Side-chain substitutions in a nanobody against a CopG family regulator

The target is a CopG family transcriptional regulator from unclassified Methanosarcinales, possibly a single domain of it.

Target sequence: MGELIIKIPERVRQEFPEVEWSKVAERAVLEEFRKLASIKLFNELFKHSELTDEDCLKLGKEVNKAVRLRIEKELSA

Starting nanobody, numbered sequentially along the chain: QVQLQESGGGLVQPGGSLRLSCAASGSTVSDYFMGWYRQPPGKQREWVATIFPLGTIRYADSVKGRFAISRDNAKNTVYLQMNDLKPEDTAVYYCNAGDVLLNSWGQGTQVTVSS

Computed backbone of the complex, before any changes:
């Protein structure tokens, strides 16, 4: 697990004192990673392939599953 | 870190069959794109077949109908059944485990198809 230090304006922290900003940031980073990883993986696997609509559905499900499995491994480590 | 060990290569006559095995350790094969690649003499490594986590399978056009990839989760092993072998199938065959971040290779097993 890597670490990232972010700066949050003090007035924002004071306005919302019960917010755990570290968890908000973690979720935002993981959601952005999920989006980027799914696009990158699909493009790398299939950018030169002629795919039917059925193929795209099956492979899209495979890509989504694979990215979720990787995220689970990163959070468990 | 997943570690991969291929086996089952050898010398076979044209028209013959071989079954390659890829035993995995350190992680579960069904979590990955498990694939076979091959490197013919003097040529670049080329993709052969992949089995995806949910069980979707894809093959290179050159091996469709002759090769079959399968996965045995209980043994944590992926197989490549190669039938109707041709001299152009001669290559070192590599097992690969991949996902968005991981790309692990075995050491390879030699397949030689010759009279």
């Amino acid at each position: 697990m890597g670490e990232l230090i972010i700066k949050i304006p003090e007035r924002v922290r004071q306005e919302f004192p019960e917010v755990e900003w570290s968890k908000v940031a973690e979720r935002a980073v993981l959601e952005e990673f999920r989006k980027l990883a799914s696009i990158k993986l699909f493009n790398e696997l299939f950018k030169h392939s002629e795919l039917t609509d059925e193929d795209c559905l099956k492979l899209g499900k495979e890509v989504n599953k694979a990215v979720r499995l990787r995220i689970e491994k990163e959070l468990s480590a | 870190q997943v570690q991969l060990q291929e086996s089952g290569g050898g010398l076979v006559q044209p028209g013959g069959s071989l079954r390659l095995s890829c035993a995995a350790s350190g992680s579960t094969v069904s979590d990955y794109f498990m694939g076979w690649y091959r490197q013919p003499p003097g040529k670049q490594r080329e993709w052969v077949a992949t089995i995806f986590p949910l069980g979707t399978i894809r093959y290179a056009d050159s091996v469709k109908g002759r090769f079959a990839i399968s996965r045995d989760n209980a043994k944590n092993t992926v197989y490549l059944q190669m039938n109707d072998l041709k001299p152009e199938d001669t290559a070192v065959y590599y097992c690969n485990a991949g996902d968005v971040l991981l790309n692990s290779w075995g050491q390879g097993t030699q397949v030689t198809v010759s009279s």

Every structure and binding effect described here is computed rather than measured.

1. Leu54Trp, in CDR2, is predicted to bind worse than the starting design. Leu54 lies against the target's Lys61, Glu62 and Lys65, with a backbone hydrogen bond to Glu62. The variant cannot be placed reliably, so poor accommodation of the bulky indole is only an inference.

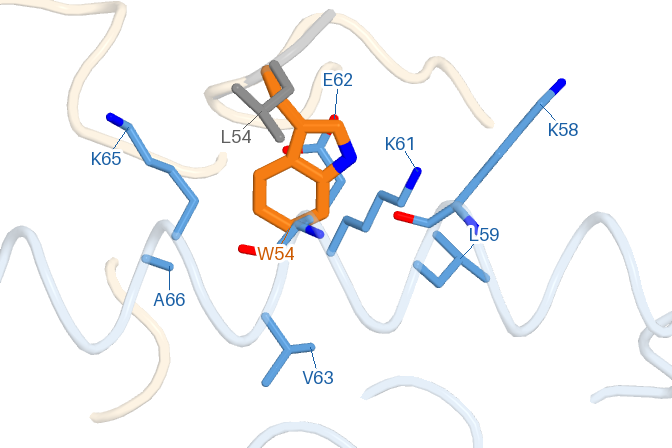
Leu54Trp laid onto the earlier pose near target Lys61, Glu62 and Lys65, with the old side chain gray, the new one orange and target residues blue. Dashes in these pictures mark polar contacts in a single prediction; the discussion ignores those that don't recur across predictions.

2. Pro53Ile, also in CDR2, is expected to enhance affinity and becomes the running best. Proline only grazes the target, whereas isoleucine rests against its Lys65, Ala66 and Leu69 and forms a backbone hydrogen bond to Glu62. The added nonpolar contact and the backbone NH, which proline lacks, may both contribute.

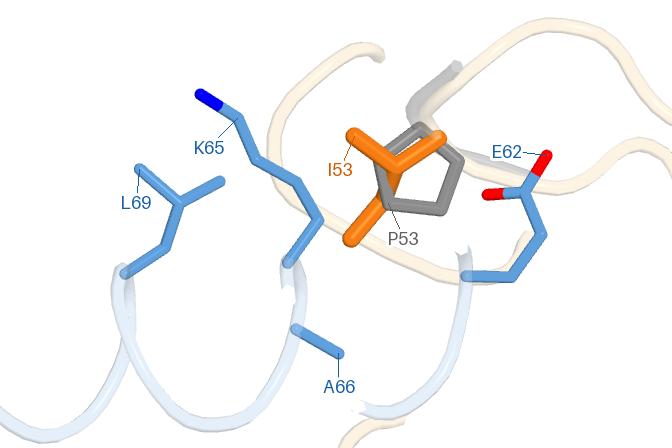
Pro53Ile with target Glu62, Lys65, Ala66 and Leu69.

3. Thr56Trp, in CDR2, ranks level with the running best and is not kept. Tryptophan reaches the target's Phe46, Asp55, Lys58 and Leu59, but gives up threonine's side-chain hydrogen bond to Glu62. The binder's Asp31 also loses its salt bridge to target Lys73, so gains and losses may cancel.

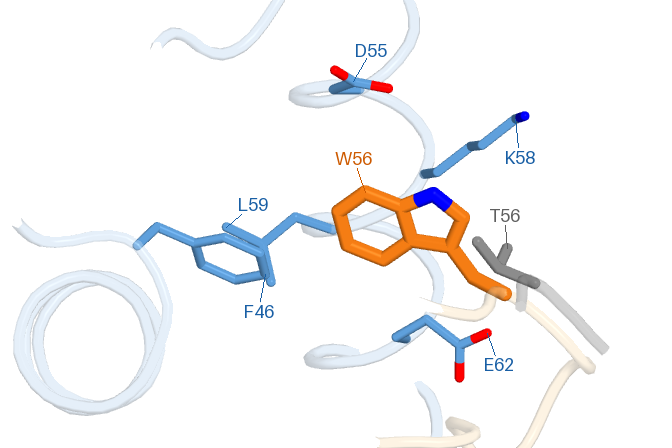
Thr56Trp with target Phe46, Asp55, Lys58, Leu59 and Glu62.

4. For Phe52Ser, in CDR2, the predicted effect is strongly negative. The phenyl ring sits against the target's Leu45, Leu59 and Glu62. No dependable arrangement emerges for the variant, but a small polar serine would presumably leave this largely hydrophobic patch uncovered.

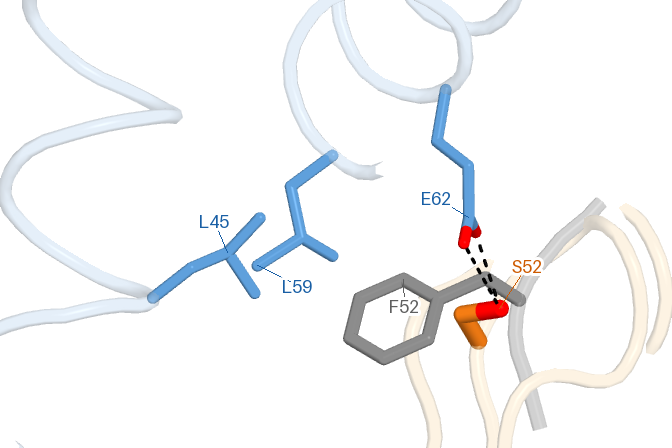
Phe52Ser with target Leu45, Leu59 and Glu62.

5. Ile53Val leaves predicted binding essentially unchanged, and isoleucine stays. Valine loses touch with the target's Ala66 while retaining Lys65, Leu69 and the backbone hydrogen bond to Glu62. Either branched aliphatic residue appears sufficient, and the extra reach of isoleucine seems to matter little.

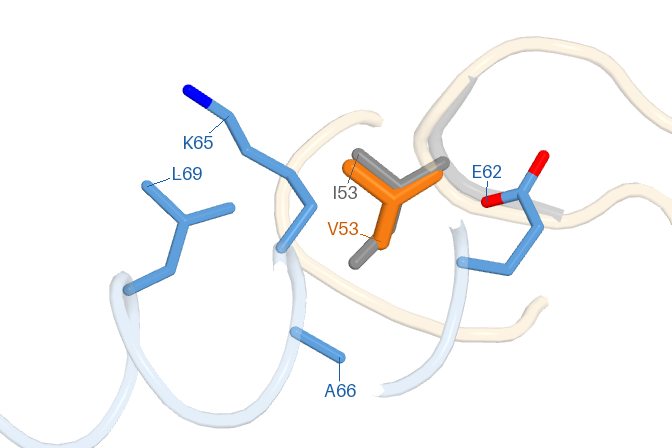
Ile53Val with target Glu62, Lys65, Ala66 and Leu69.

6. With Phe33His, in CDR1, the predicted effect is neutral, and the running best stands. Phenylalanine meets the target's Leu45, Glu62 and Ala66, while histidine meets Leu41 and Leu45. A flat ring can apparently serve against these leucines even when it is smaller and more polar.

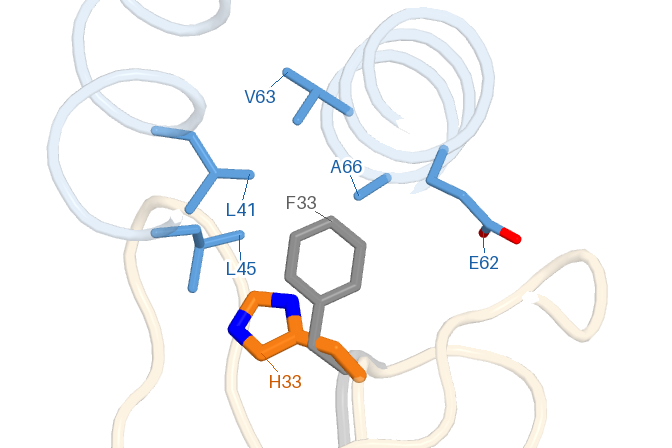
Phe33His with target Leu41, Leu45, Glu62 and Ala66.

7. Leu54Val is expected to reduce affinity sharply. The variant has no trustworthy geometry, but valine, shorter and branched nearer the backbone, may fail to cover the target's Lys61, Glu62 and Lys65 as leucine does. Since tryptophan also ranks lower, shape seems to matter beyond hydrophobicity.

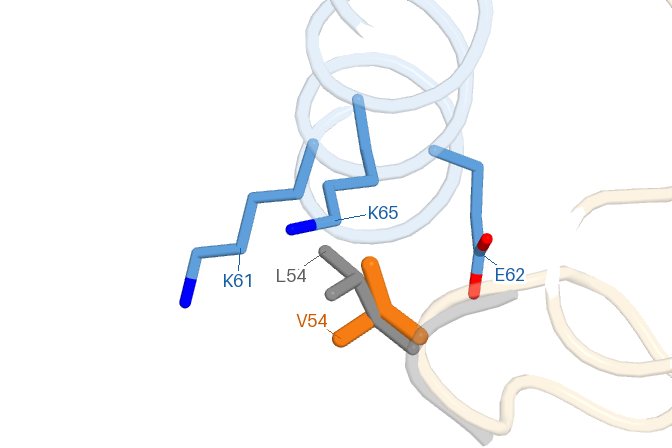
Leu54Val with target Lys61, Glu62 and Lys65.

8. Phe33Leu ranks lower than the running best. Leucine only brushes the target's Leu45 and Ala66, where phenylalanine makes steady contact, and no longer reaches Glu62. Together with the tolerance of histidine, this suggests that a planar ring matters more here than nonpolar character alone.

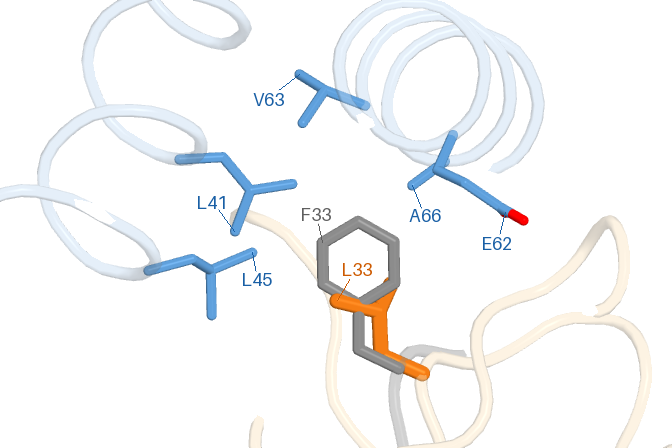
Phe33Leu with target Leu41, Leu45, Glu62 and Ala66.

9. Leu101Trp, in CDR3, is predicted to bind better and joins Ile53 in the running best. Tryptophan preserves leucine's contacts with the target's Arg70 and Glu74 and extends to the target's own Phe33. A broad indole plausibly suits both an aromatic neighbour and the long arginine side chain, although the binder's Val100 loses contact with target Ala37.

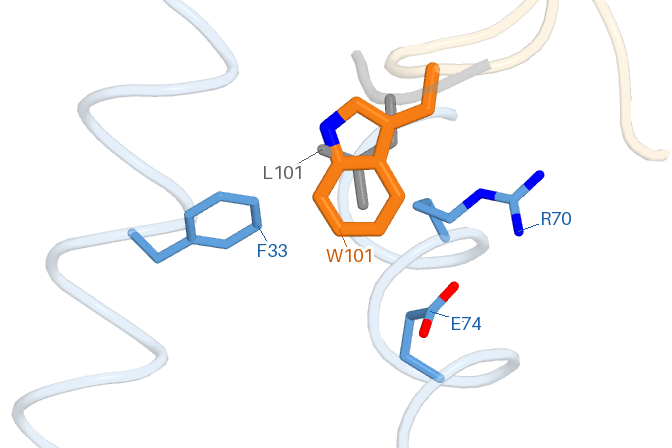
Leu101Trp with target Phe33, Arg70 and Glu74.

10. Asp31Gln/Phe52Ile, spanning CDR1 and CDR2, is predicted to bind far worse. The pair removes the charge that bridges to target Lys73 and the ring that covers target Phe46, Leu59 and Glu62. The resulting complex is too uncertain to interpret, and neither substitution can be blamed alone.

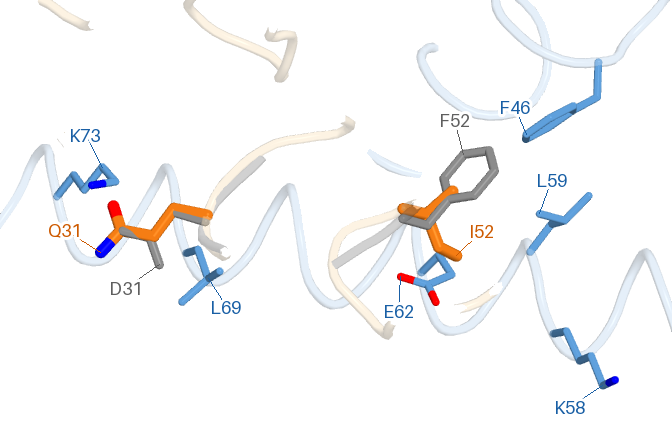
Asp31Gln/Phe52Ile laid onto the earlier pose near target Phe46, Leu59, Glu62 and Lys73.

11. Tyr32Pro/Leu54Asp, again in CDR1 and CDR2, ranks much lower, with no reliable placement on the target. Tyr32 scarcely meets target Arg70 and Lys73, but proline could distort its loop. Aspartate would replace leucine's nonpolar contact with a negative charge beside target Glu62. These possible causes cannot be separated.

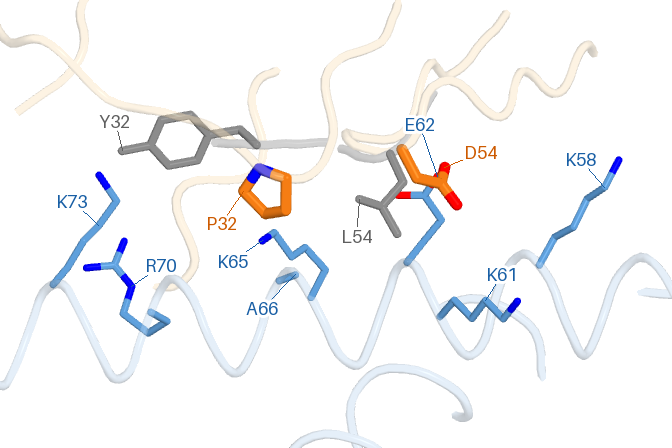
Tyr32Pro/Leu54Asp laid onto the earlier pose near target Glu62, Lys65, Arg70 and Lys73.

12. The predicted effect of Val100Leu, in CDR3, is large and negative. Valine nestles against the target's Val67 and Arg70, whereas leucine moves to Ala37 and Leu41 and forms a backbone hydrogen bond to Lys40. Meanwhile, the binder's Asp31 loses its salt bridge, and its Phe33 parts from target Leu45 and Val63. The longer side chain seems to shift the wider interface.

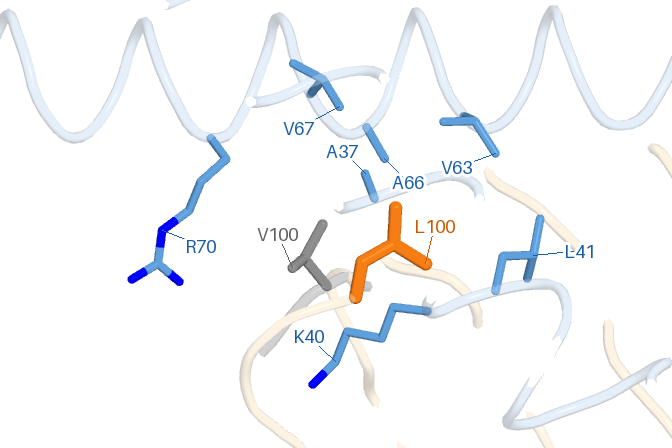
Val100Leu with target Ala37, Lys40, Leu41, Val67 and Arg70.

13. Phe33Leu, now alongside Trp101, is again expected to reduce affinity. In this background the binder's phenylalanine spans target Leu41, Leu45, Glu62, Val63 and Ala66, of which leucine keeps only Leu45. A new hydrogen bond from binder Tyr32 to target Lys73 apparently does not compensate.

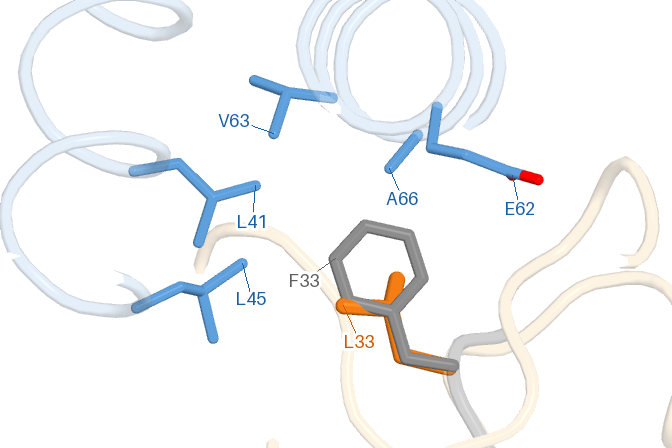
Phe33Leu with target Leu41, Leu45, Glu62, Val63 and Ala66.

14. Asp31Gly/Phe33Asp, within CDR1, is predicted to bind much worse. Glycine cannot keep the salt bridge to target Lys73, and aspartate would bring a charge to the hydrophobic surface around target Leu41, Leu45 and Val63. Either could be costly, but no credible model of the complex emerges and their shares are unknown.

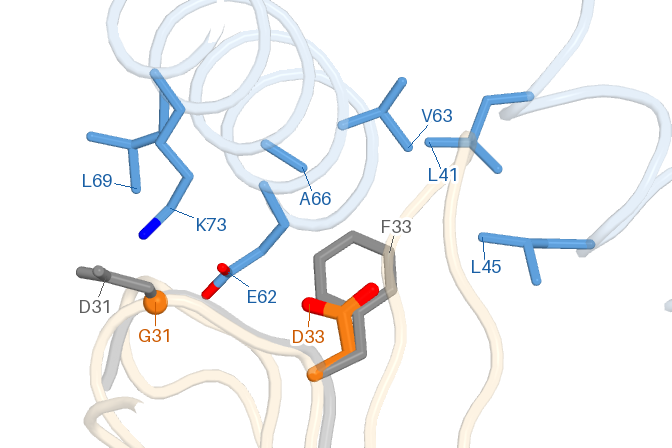
Asp31Gly/Phe33Asp laid onto the earlier pose near target Leu41, Leu45, Val63 and Lys73.

15. Asp99Pro, in CDR3, ranks lower. Proline trades the salt bridge with target Arg70 for contact with Leu41, and the bridge between binder Asp31 and target Lys73 disappears too. New nonpolar contacts, including those of binder Trp101 with target Leu41 and Ala66, seem a poor exchange for the charge pairing.

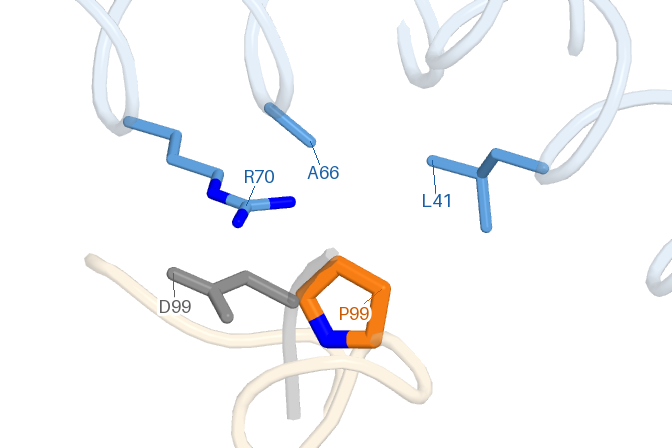
Asp99Pro with target Leu41, Ala66 and Arg70.

16. Trp101Ala is expected to reduce affinity greatly. Alanine still touches the target's Arg70 but falls short of its Phe33 and Glu74. Given that tryptophan also outranks leucine in design 9, this position appears to reward a side chain large enough to cover that surface.

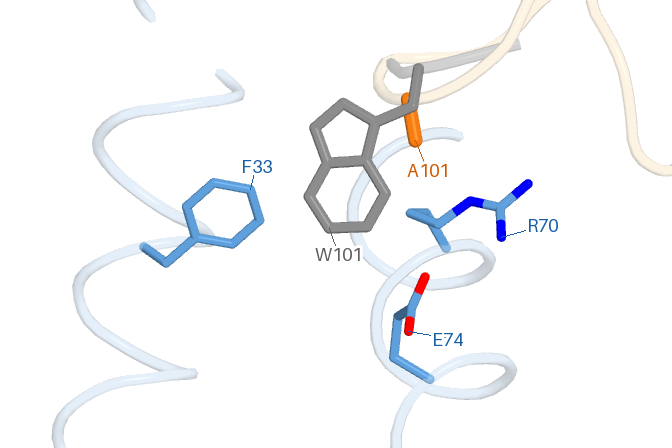
Trp101Ala with target Phe33, Arg70 and Glu74.

17. For Asp99Trp, the predicted effect is severely negative. Like proline, tryptophan cannot form the salt bridge to target Arg70, and its bulk may impose a further cost. That reading is tentative, because the variant's position on the target is unresolved.

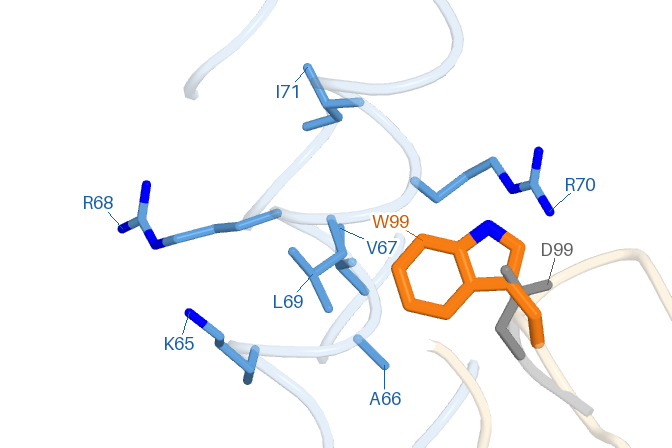
Asp99Trp laid onto the earlier pose near target Ala66, Val67, Leu69 and Arg70.

18. Gly98Arg/Trp101Leu, in CDR3, is predicted to bind better and is carried forward. Where glycine makes no lasting contact, arginine lies along the target's Leu41 and forms a salt bridge with Glu44. The restored Leu101 keeps target Arg70 and Glu74 but gives up the target's Phe33, while binder Val100 regains target Ala37. This variant differs from design 2 only by Gly98Arg and outranks a design that already surpasses it, so arginine can be credited with that gain. Arg98 together with Trp101 remains untested.

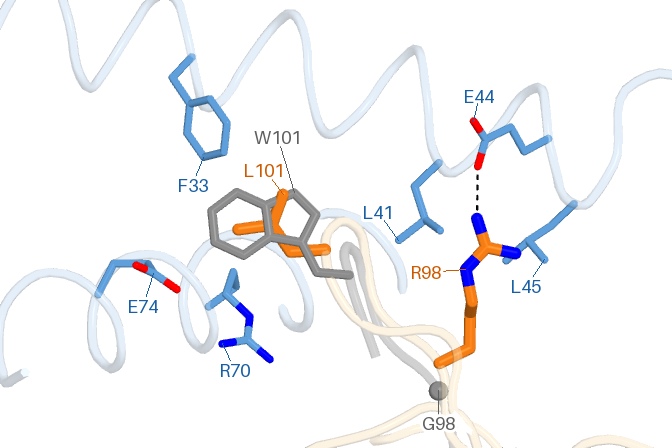
Gly98Arg/Trp101Leu with target Phe33, Leu41, Glu44, Arg70 and Glu74.

Design 18 is the best overall, carrying Pro53Ile/Gly98Arg relative to the start. It is predicted to bind far better than the starting nanobody, although its modelled interface is only moderately certain.

Final sequence: QVQLQESGGGLVQPGGSLRLSCAASGSTVSDYFMGWYRQPPGKQREWVATIFILGTIRYADSVKGRFAISRDNAKNTVYLQMNDLKPEDTAVYYCNARDVLLNSWGQGTQVTVSS

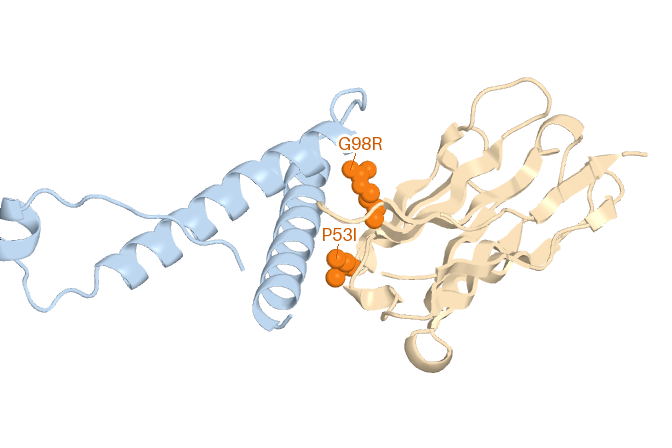
The final complex, with the target pale blue, the binder pale orange and side chains that differ from the start as orange spheres.

The predictions favor a binder that covers the target's hydrophobic helical surface and pairs with the charges around it. At binder position 33 they favor a ring, phenylalanine or histidine, against target Leu41 and Leu45, and at 52 phenylalanine against Phe46 and Leu59. Position 53 suits isoleucine or valine, and 54 leucine, in a CDR2 stretch whose backbone hydrogen-bonds to target Glu62. Position 56 accepts tryptophan without predicted benefit.

In CDR3, the favored residues are arginine at 98 for target Glu44, aspartate at 99 for target Arg70, compact valine at 100, and a large hydrophobic residue at 101, where tryptophan outranks leucine in the Gly98 background. The binder's Asp31 pairs with target Lys73, though it is never varied alone. The substitutions to avoid, on these predictions, are leucine at 33 or 100, serine at 52, valine or tryptophan at 54, proline or tryptophan at 99, and alanine at 101.